# Point mutations in an antibody Fv modelled against a DUF951 domain-containing protein

The starting design was an antibody Fv that sat against a DUF951 domain-containing protein through its CDR-H2, CDR-H3 and CDR-L3 loops.

Target: MPMNLFVGDRVTLKKPHPCGSKQFTILRTGADFRIKCDGCGHEVWIPRPNLEKRIRQVTPGPNAPTQQPSQEESS

Starting design: VH: QVQLVQSGAEVKKPGSSVKVSCKASGYVTRFLGFSWVRQAPGQGLEWIGGIFLGNIYTNYNAKFQGRVTITVDKSTTTAYMELSSLRSEDTAVYFCARIADLALYYVLDVWGQGTTVTVSS VL: DIQMTQSPSSLSASVGDRVTITCKASQSIDQTLAWYQQKPGKAPKFLIYAASILQSGVPDRFSGSGSGTDFTLTISSLQPEDFATYFCQQDYSWPLTFGQGTKLEIK

Predicted starting complex, target first:
Amino acid sequence: MPMNLFVGDRVTLKKPHPCGSKQFTILRTGADFRIKCDGCGHEVWIPRPNLEKRIRQVTPGPNAPTQQPSQEESS
Amino acid sequence: QVQLVQSGAEVKKPGSSVKVSCKASGYVTRFLGFSWVRQAPGQGLEWIGGIFLGNIYTNYNAKFQGRVTITVDKSTTTAYMELSSLRSEDTAVYFCARIADLALYYVLDVWGQGTTVTVSS
Amino acid sequence: DIQMTQSPSSLSASVGDRVTITCKASQSIDQTLAWYQQKPGKAPKFLIYAASILQSGVPDRFSGSGSGTDFTLTISSLQPEDFATYFCQQDYSWPLTFGQGTKLEIK
């Protein structure tokens, strides 16, 4: 059951990366994700289920998940 | 190809301090954290704490409350662990290890050779 | 802190035997478990992460399994170089914690 995660989204994880940052940017989506630690730039490939269970909050990226108009009537 | 080389053995008296160094060499351009783990004679492994190279973030095992300080010199890629108010039960081999990030699993994939610290009168 | 309990504390086995070592967590840790091998006088050697994924260079006679609280390390056909102490380690939360170790001795 995939979450709605898009390239450019930032995720706040429960446990900090070893550099102290809890924030990561999604660089690639799919069954496996490539994410980048926002504190140090370290990139990691991670299976979708493994990433999803660690997420505490998703901040939509500037380029993808918020481009639909807020008044769109479709369900 | 990363290697961790630690400073030599120490003999200390109770009440004193010890500072152990751990120098990383090889391919270290990606950040990693260092952990310190100790092993008393005939005993298991005990995590002391770690330091992470990005924003210099430290996390300590509460057992070492107020007695341990872990630092890093990023220019030489060298971590240090200082343990103060030494007691005889602090006699152990002290290991440094690299914290590896394997798909957000944090493991200790490269270990130093260990530094024996003996605390005796 | 999450406590990790290994069993047995020690065991004796012969070359060629199938050996199973267990590790139990005090709470669910999903699959955030690693295994290490330590020979006398040496630093630990990283073997397995995510409960079941072998590190590169680890012989395929080693396998890990489990999720939640109960985990196993299995050596399918014991070799002379496998006599060592084995530790599990959880990475579900800080601080990292280890099991007390299982000493595997030659019979």
């Amino acid at each position: 059951m995939p979450m709605n995660l898009f390239v450019g989204d930032r995720v706040t994880l429960k446990k900090p990366h070893p550099c102290g940052s809890k924030q990561f940017t999604i660089l690639r989506t799919g069954a496996d994700f490539r994410i980048k630690c926002d504190g140090c730039g370290h990139e990691v490939w991670i299976p979708r289920p493994n990433l999803e269970k660690r997420i505490r909050q998703v901040t939509p990226g500037p380029n993808a998940p918020t481009q639909q108009p807020s008044q769109e009537e479709s369900s | 190809q990363v290697q961790l080389v630690q400073s030599g053995a120490e003999v200390k008296k109770p009440g004193s301090s010890v500072k152990v160094s751990c120098k990383a060499s090889g391919y270290v351009t990606r950040f990693l954290g260092f952990s310190w783990v100790r092993q008393a004679p005939g005993q298991g492994l005990e995590w002391i704490g770690g330091i992470f190279l990005g924003n210099i973030y430290t996390n300590y095992n509460a057992k070492f409350q107020g007695r341990v300080t872990i630092t890093v010199d990023k220019s030489t890629t060298t971590a240090y662990m200082e343990l103060s108010s030494l007691r005889s039960e602090d006699t152990a081999v002290y290991f440094c290890a690299r914290i590896a990030d394997l798909a957000l699993y944090y493991v200790l994939d490269v270990w130093g050779q260990g530094t024996t610290v003996t605390v005796s009168s | 802190d999450i406590q990790m309990t290994q069993s047995p504390s020690s065991l004796s086995a012969s070359v060629g035997d199938r050996v199973t070592i267990t590790c139990k967590a005090s709470q669910s840790i999903d699959q955030t478990l690693a295994w290490y091998q330590q020979k006398p006088g040496k630093a630990p050697k990283f073997l397995i992460y995510a409960a079941s994924i072998l590190q590169s260079g680890v012989p395929d006679r080693f396998s890990g399994s489990g999720s939640g609280t109960d985990f196993t390390l299995t050596i399918s056909s014991l070799q002379p170089e496998d006599f060592a102490t084995y530790f599990c380690q959880q990475d579900y939360s800080w601080p990292l914690t280890f099991g007390q170790g299982t000493k595997l001795e030659i019979k």

Residues were numbered sequentially along each chain. Heavy-chain Phe52, Tyr57, Ile99, Asp101 and Tyr106 gathered around the target's Lys15–Gly20 loop, while light-chain Asp91 and Trp94 met target Lys15. Heavy-chain Ala103 and Leu104 together covered target Phe24, Val44 and Ile46, and Leu104 also reached the target's helical Arg54.

All structures were computed, and each mutation's effect was inferred from a model's assessment of the interface, without measurement. Each variant was compared with the best design so far, called the template.

## 1. Heavy-chain tyrosine 106 to glutamine

Tyr106 in CDR-H3 rested against target Lys15, His17 and Pro18. Glutamine was predicted to diminish binding. The variant could not be placed reliably, so its contacts were unknown, but a flexible amide may have been a poor substitute for a broad ring. Tyrosine was kept.

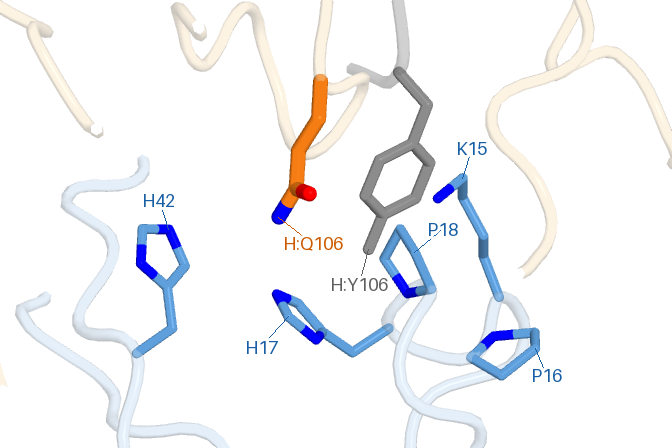
Heavy-chain tyrosine 106 (gray) to glutamine (orange), with target Lys15, Pro16, His17, Pro18 and His42 in blue. These views use one predicted model apiece and draw its polar contacts as dashes; a bond that most other predictions lack is treated as absent in the text.

## 2. Heavy-chain phenylalanine 31 to serine

Phe31 in CDR-H1 had no persistent contact with the target in this template. The mutation was predicted to be harmless, though of no benefit. Serine also stayed unengaged, which probably explained the result, and it was not adopted.

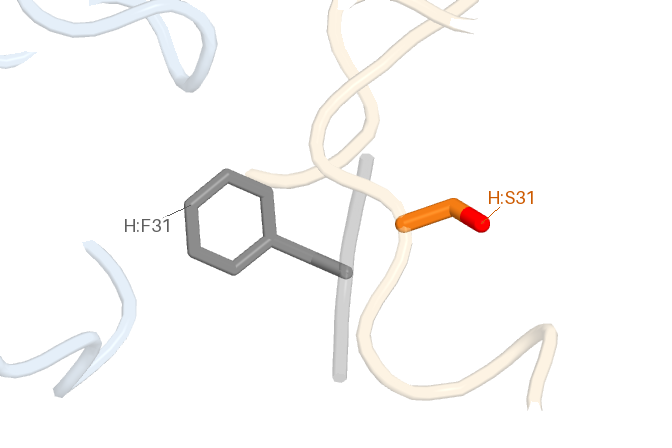
Heavy-chain phenylalanine 31 to serine, with the old binder overlaid on the new pose and no target residue nearby.

## 3. Heavy-chain phenylalanine 52 to methionine

In CDR-H2, Phe52 lay against target Pro18 and Cys19. With methionine the modelled interaction got weaker, and the template stood. No dependable arrangement of the complex emerged; possibly the long, flexible side chain settled poorly against this loop.

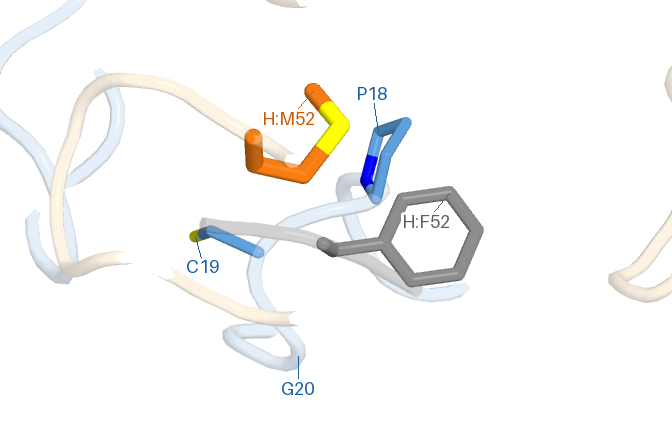
Heavy-chain phenylalanine 52 to methionine, beside target Pro18, Cys19 and Gly20.

## 4. Light-chain glutamine 31 to aspartate

Gln31 in CDR-L1 only grazed target Lys53. Aspartate was predicted to boost binding and entered the template.

It made no lasting contact itself, but its negative charge may have suited the region around target Lys53 and Arg54. Elsewhere, heavy-chain Leu104 gained a backbone hydrogen bond to target Lys15, and heavy-chain Tyr105 a hydrogen bond to target Arg54. Some packing against target Lys15, Gly20 and His42 was lost.

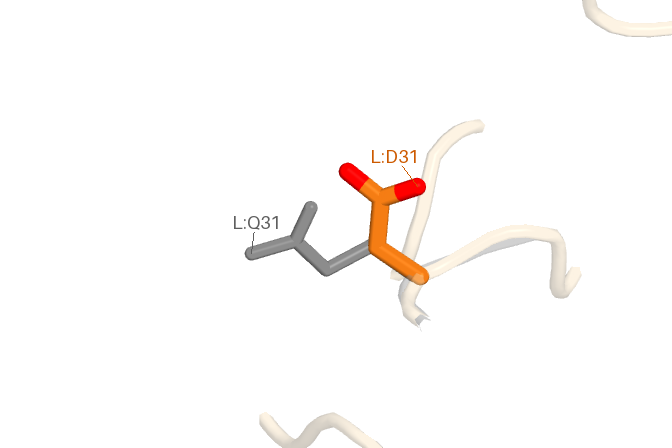
Light-chain glutamine 31 to aspartate, with the old binder overlaid on the new pose and no target residue close enough to draw.

## 5. Heavy-chain phenylalanine 52 to leucine

Phe52 now touched only target Pro18. Leucine left the modelled interaction about as strong and was not retained. It preserved that contact, suggesting that a ring was unnecessary here, while light-chain Tyr92 came to rest against target Lys15.

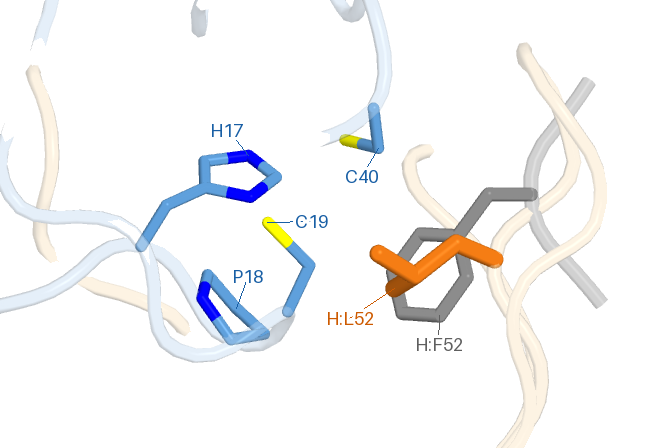
Heavy-chain phenylalanine 52 to leucine, with target His17, Pro18, Cys19 and Cys40.

## 6. Light-chain isoleucine 53 to threonine

Ile53 in CDR-L2 lacked a regular partner on the target. Predicted binding hardly changed with threonine, so isoleucine stayed. Threonine likewise found no partner, and the hydrogen bonds gained in variant 4 disappeared without evident cost.

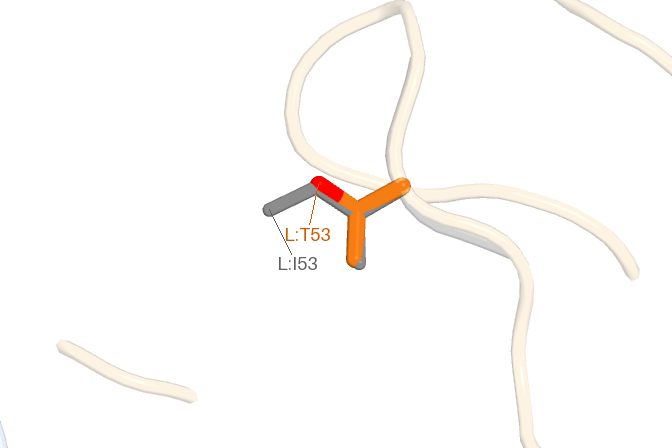
Light-chain isoleucine 53 to threonine, with the old binder superimposed on the new pose and no target residue in range.

## 7. Light-chain threonine 32 to glutamate

Thr32 in CDR-L1 leaned on target Lys15. The modelled interaction got stronger with glutamate, which was carried forward.

Glu32 kept that packing and formed salt bridges with target Lys15 and Arg54. Its length and charge probably let it link basic groups on the target's loop and helix. Heavy-chain Tyr105 meanwhile switched its hydrogen bond from target Arg54 to Lys53.

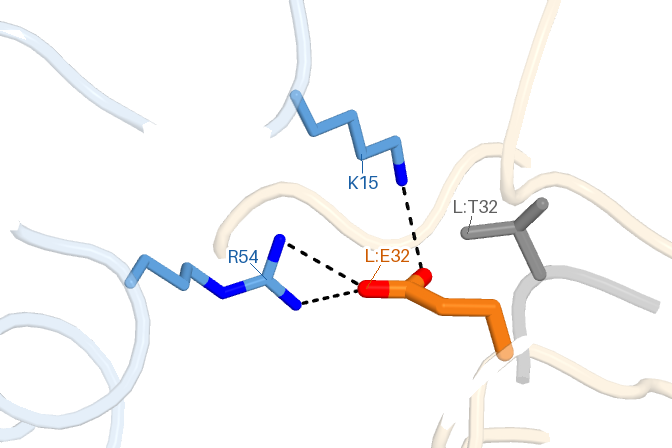
Light-chain threonine 32 to glutamate, with target Lys15 and Arg54.

## 8. Heavy-chain phenylalanine 52 to asparagine

Phe52 still contacted target Pro18 alone. Asparagine was predicted to be helpful and joined the template.

Asn52 touched both target Pro18 and Cys19. Heavy-chain Asn55 now packed against that cysteine and hydrogen-bonded to its backbone, and heavy-chain Tyr57 regained target Gly20. Heavy-chain Leu104 gave up target Val44 and its backbone hydrogen bond to target Arg54. A short polar residue may have let CDR-H2 fit more closely than the larger, nonpolar phenylalanine, leucine or methionine allowed.

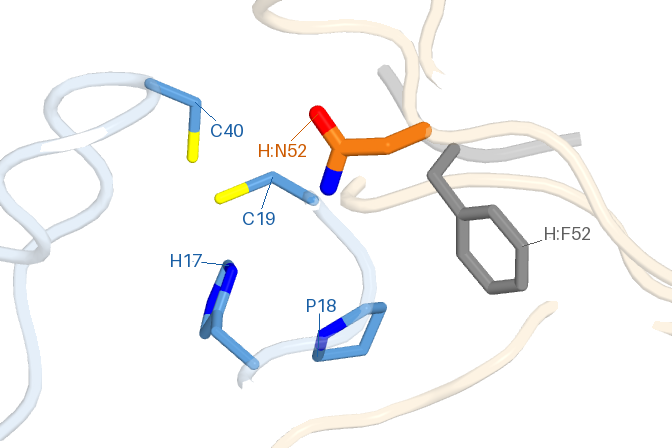
Heavy-chain phenylalanine 52 to asparagine, near target His17, Pro18, Cys19 and Cys40.

## 9. Heavy-chain glycine 33 to threonine

Gly33 in CDR-H1 made no consistent target contact. Threonine was predicted to boost binding, and this variant became the template.

Thr33 took over the contact with target Pro18 from heavy-chain Asn52. Heavy-chain Phe31 settled onto target Cys40, Gly41 and His42, while heavy-chain Leu32 left that histidine. The small branched side chain plausibly filled a gap and steadied CDR-H1.

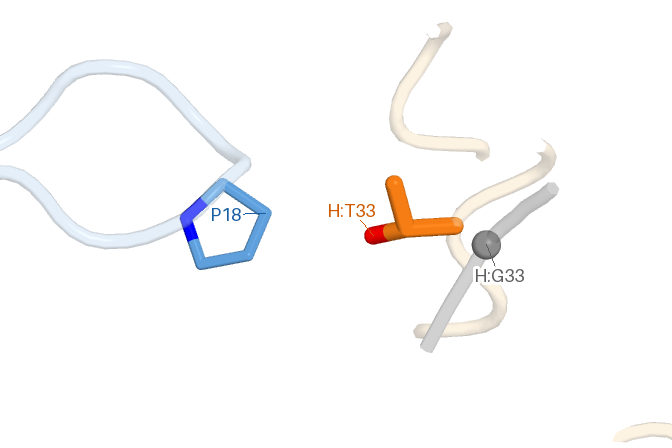
Heavy-chain glycine 33 to threonine, beside target Pro18.

## 10. Heavy-chain tyrosine 106 to tryptophan

Tyr106 continued to cover target Lys15, His17 and Pro18. Tryptophan was predicted to be harmful and was discarded. It kept those contacts and added target Pro16, so the contacts did not explain the loss. Together with the glutamine variant, this suggested a site matched to tyrosine's size and shape.

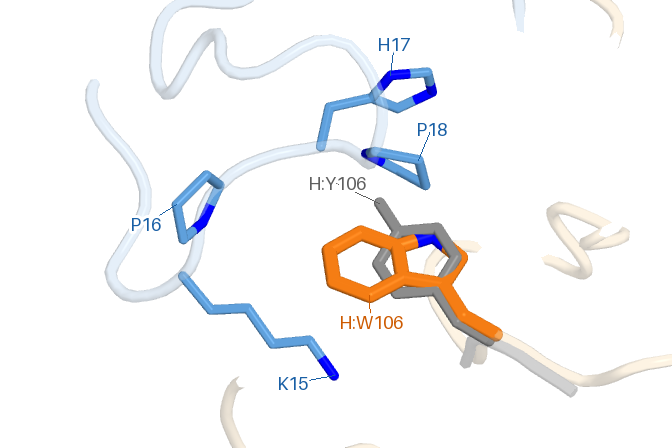
Heavy-chain tyrosine 106 to tryptophan, with target Lys15, Pro16, His17 and Pro18.

## 11. Light-chain aspartate 91 to tryptophan

Asp91 in CDR-L3 held target Lys15 through a salt bridge and a backbone hydrogen bond. Tryptophan weakened the modelled interaction, and aspartate remained.

The hydrogen bond survived, but target Lys15 lost the salt bridge and its contacts with heavy-chain Leu104 and Tyr106. Replacing charge with bulk probably disrupted the lysine's surroundings, and new heavy-chain contacts with target Pro18 and Gly39 did not compensate.

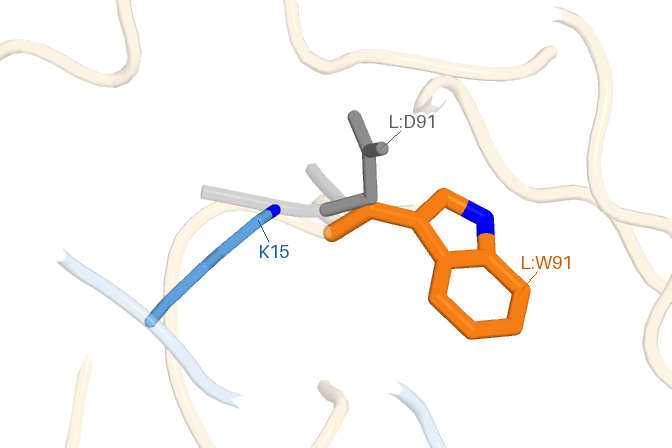
Light-chain aspartate 91 to tryptophan, beside target Lys15.

## 12. Light-chain leucine 96 to phenylalanine

Leu96 in CDR-L3 did not regularly touch the target. The mutation was predicted to be neutral and was left out. Phenylalanine found no partner either. Heavy-chain Ile99 met target Pro18 and light-chain Tyr92 engaged target Lys14, without apparent benefit.

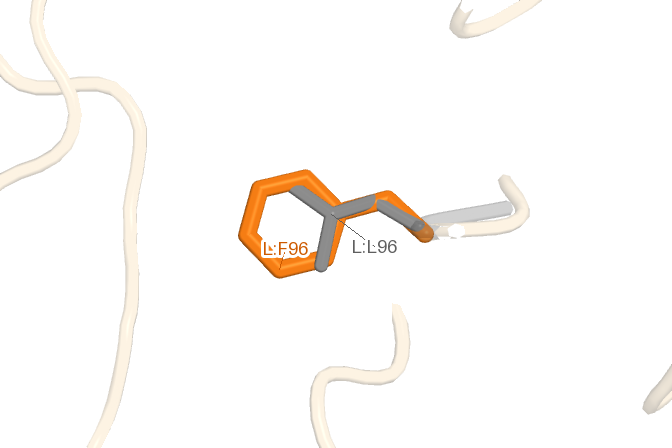
Light-chain leucine 96 to phenylalanine, with no target residue near enough to show.

## 13. Heavy-chain threonine 33 to arginine

Thr33 sat against target Pro18. Predicted binding diminished with arginine, so threonine was kept. Arginine still touched the proline, leaving the cause unclear, although a long cation may have suited this nonpolar spot less well.

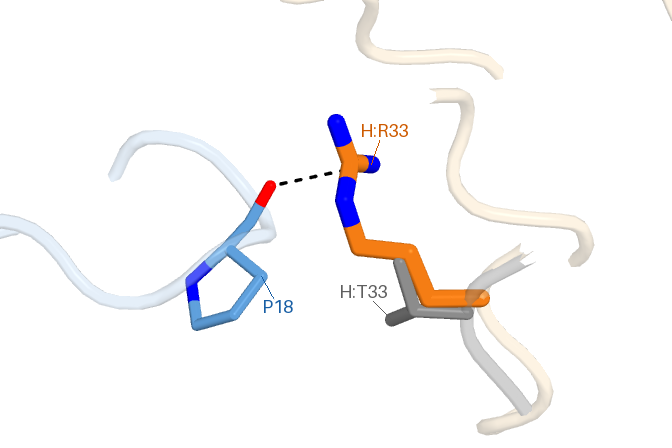
Heavy-chain threonine 33 to arginine, beside target Pro18.

## 14. Heavy-chain tyrosine 105 to glutamate

Tyr105 in CDR-H3 hydrogen-bonded to target Lys53 and lay along target Arg54. With glutamate the modelled interaction got weaker, and the template was unchanged. A salt bridge to that arginine replaced both contacts. Because light-chain Glu32 already paired with it, another acid probably added less than the tyrosine had supplied.

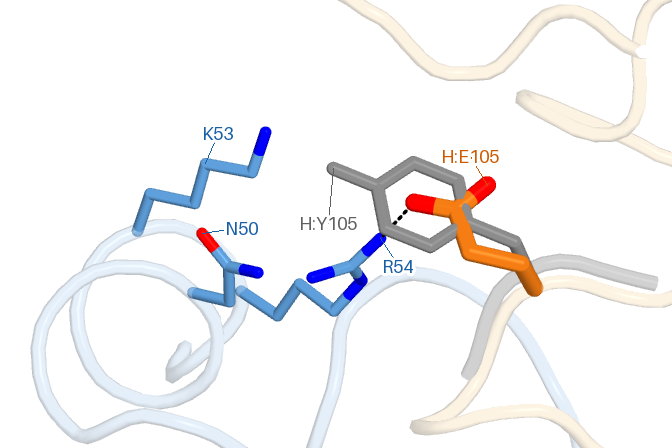
Heavy-chain tyrosine 105 to glutamate, with target Asn50, Lys53 and Arg54.

## 15. Light-chain aspartate 31 to glutamate

By this stage Asp31 formed a salt bridge with target Lys53. Glutamate made no appreciable difference to predicted binding and was not taken up. It formed the same bridge, suggesting that charge mattered more than length.

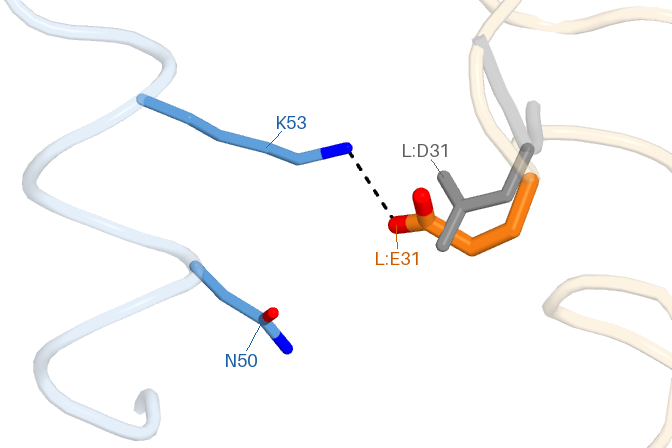
Light-chain aspartate 31 to glutamate, with target Asn50 and Lys53.

## The best design and what the predictions favored

Variant 9 was the best overall, with a confidently modelled interface and a predicted interaction far stronger than at the start. It combined light-chain glutamine 31 to aspartate and threonine 32 to glutamate with heavy-chain glycine 33 to threonine and phenylalanine 52 to asparagine.

Final design: VH: QVQLVQSGAEVKKPGSSVKVSCKASGYVTRFLTFSWVRQAPGQGLEWIGGINLGNIYTNYNAKFQGRVTITVDKSTTTAYMELSSLRSEDTAVYFCARIADLALYYVLDVWGQGTTVTVSS VL: DIQMTQSPSSLSASVGDRVTITCKASQSIDDELAWYQQKPGKAPKFLIYAASILQSGVPDRFSGSGSGTDFTLTISSLQPEDFATYFCQQDYSWPLTFGQGTKLEIK

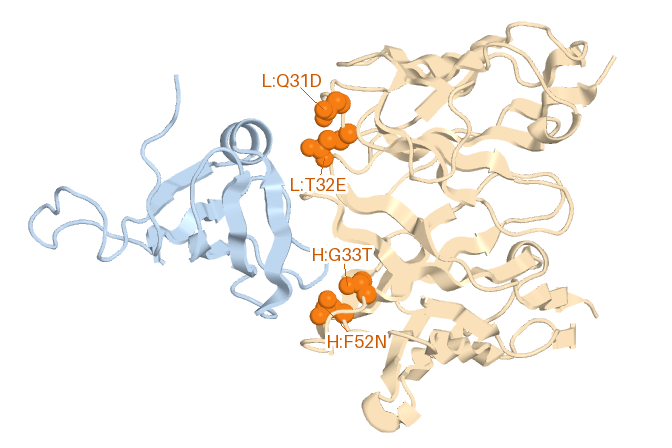
The final complex, with the target pale blue, the binder pale orange and the mutated side chains as orange spheres.

The predictions favored acids at light-chain positions 31, 32 and 91, facing target Lys15, Lys53 and Arg54. Around target Pro18 and Cys19 they preferred compact, uncharged residues, heavy-chain Thr33 and Asn52, supported by heavy-chain Asn55 and Tyr57. Tyrosine was preferred at heavy-chain positions 105 and 106. Heavy-chain Ala103 and Leu104, never varied, provided nonpolar cover for target Phe24, Ile35 and Ile46, and heavy-chain Phe31 covered target Cys40–His42.

The predictions disfavored long, flexible side chains at heavy-chain positions 33 and 52, glutamine or tryptophan at 106, an acid at 105, and bulk in place of light-chain Asp91.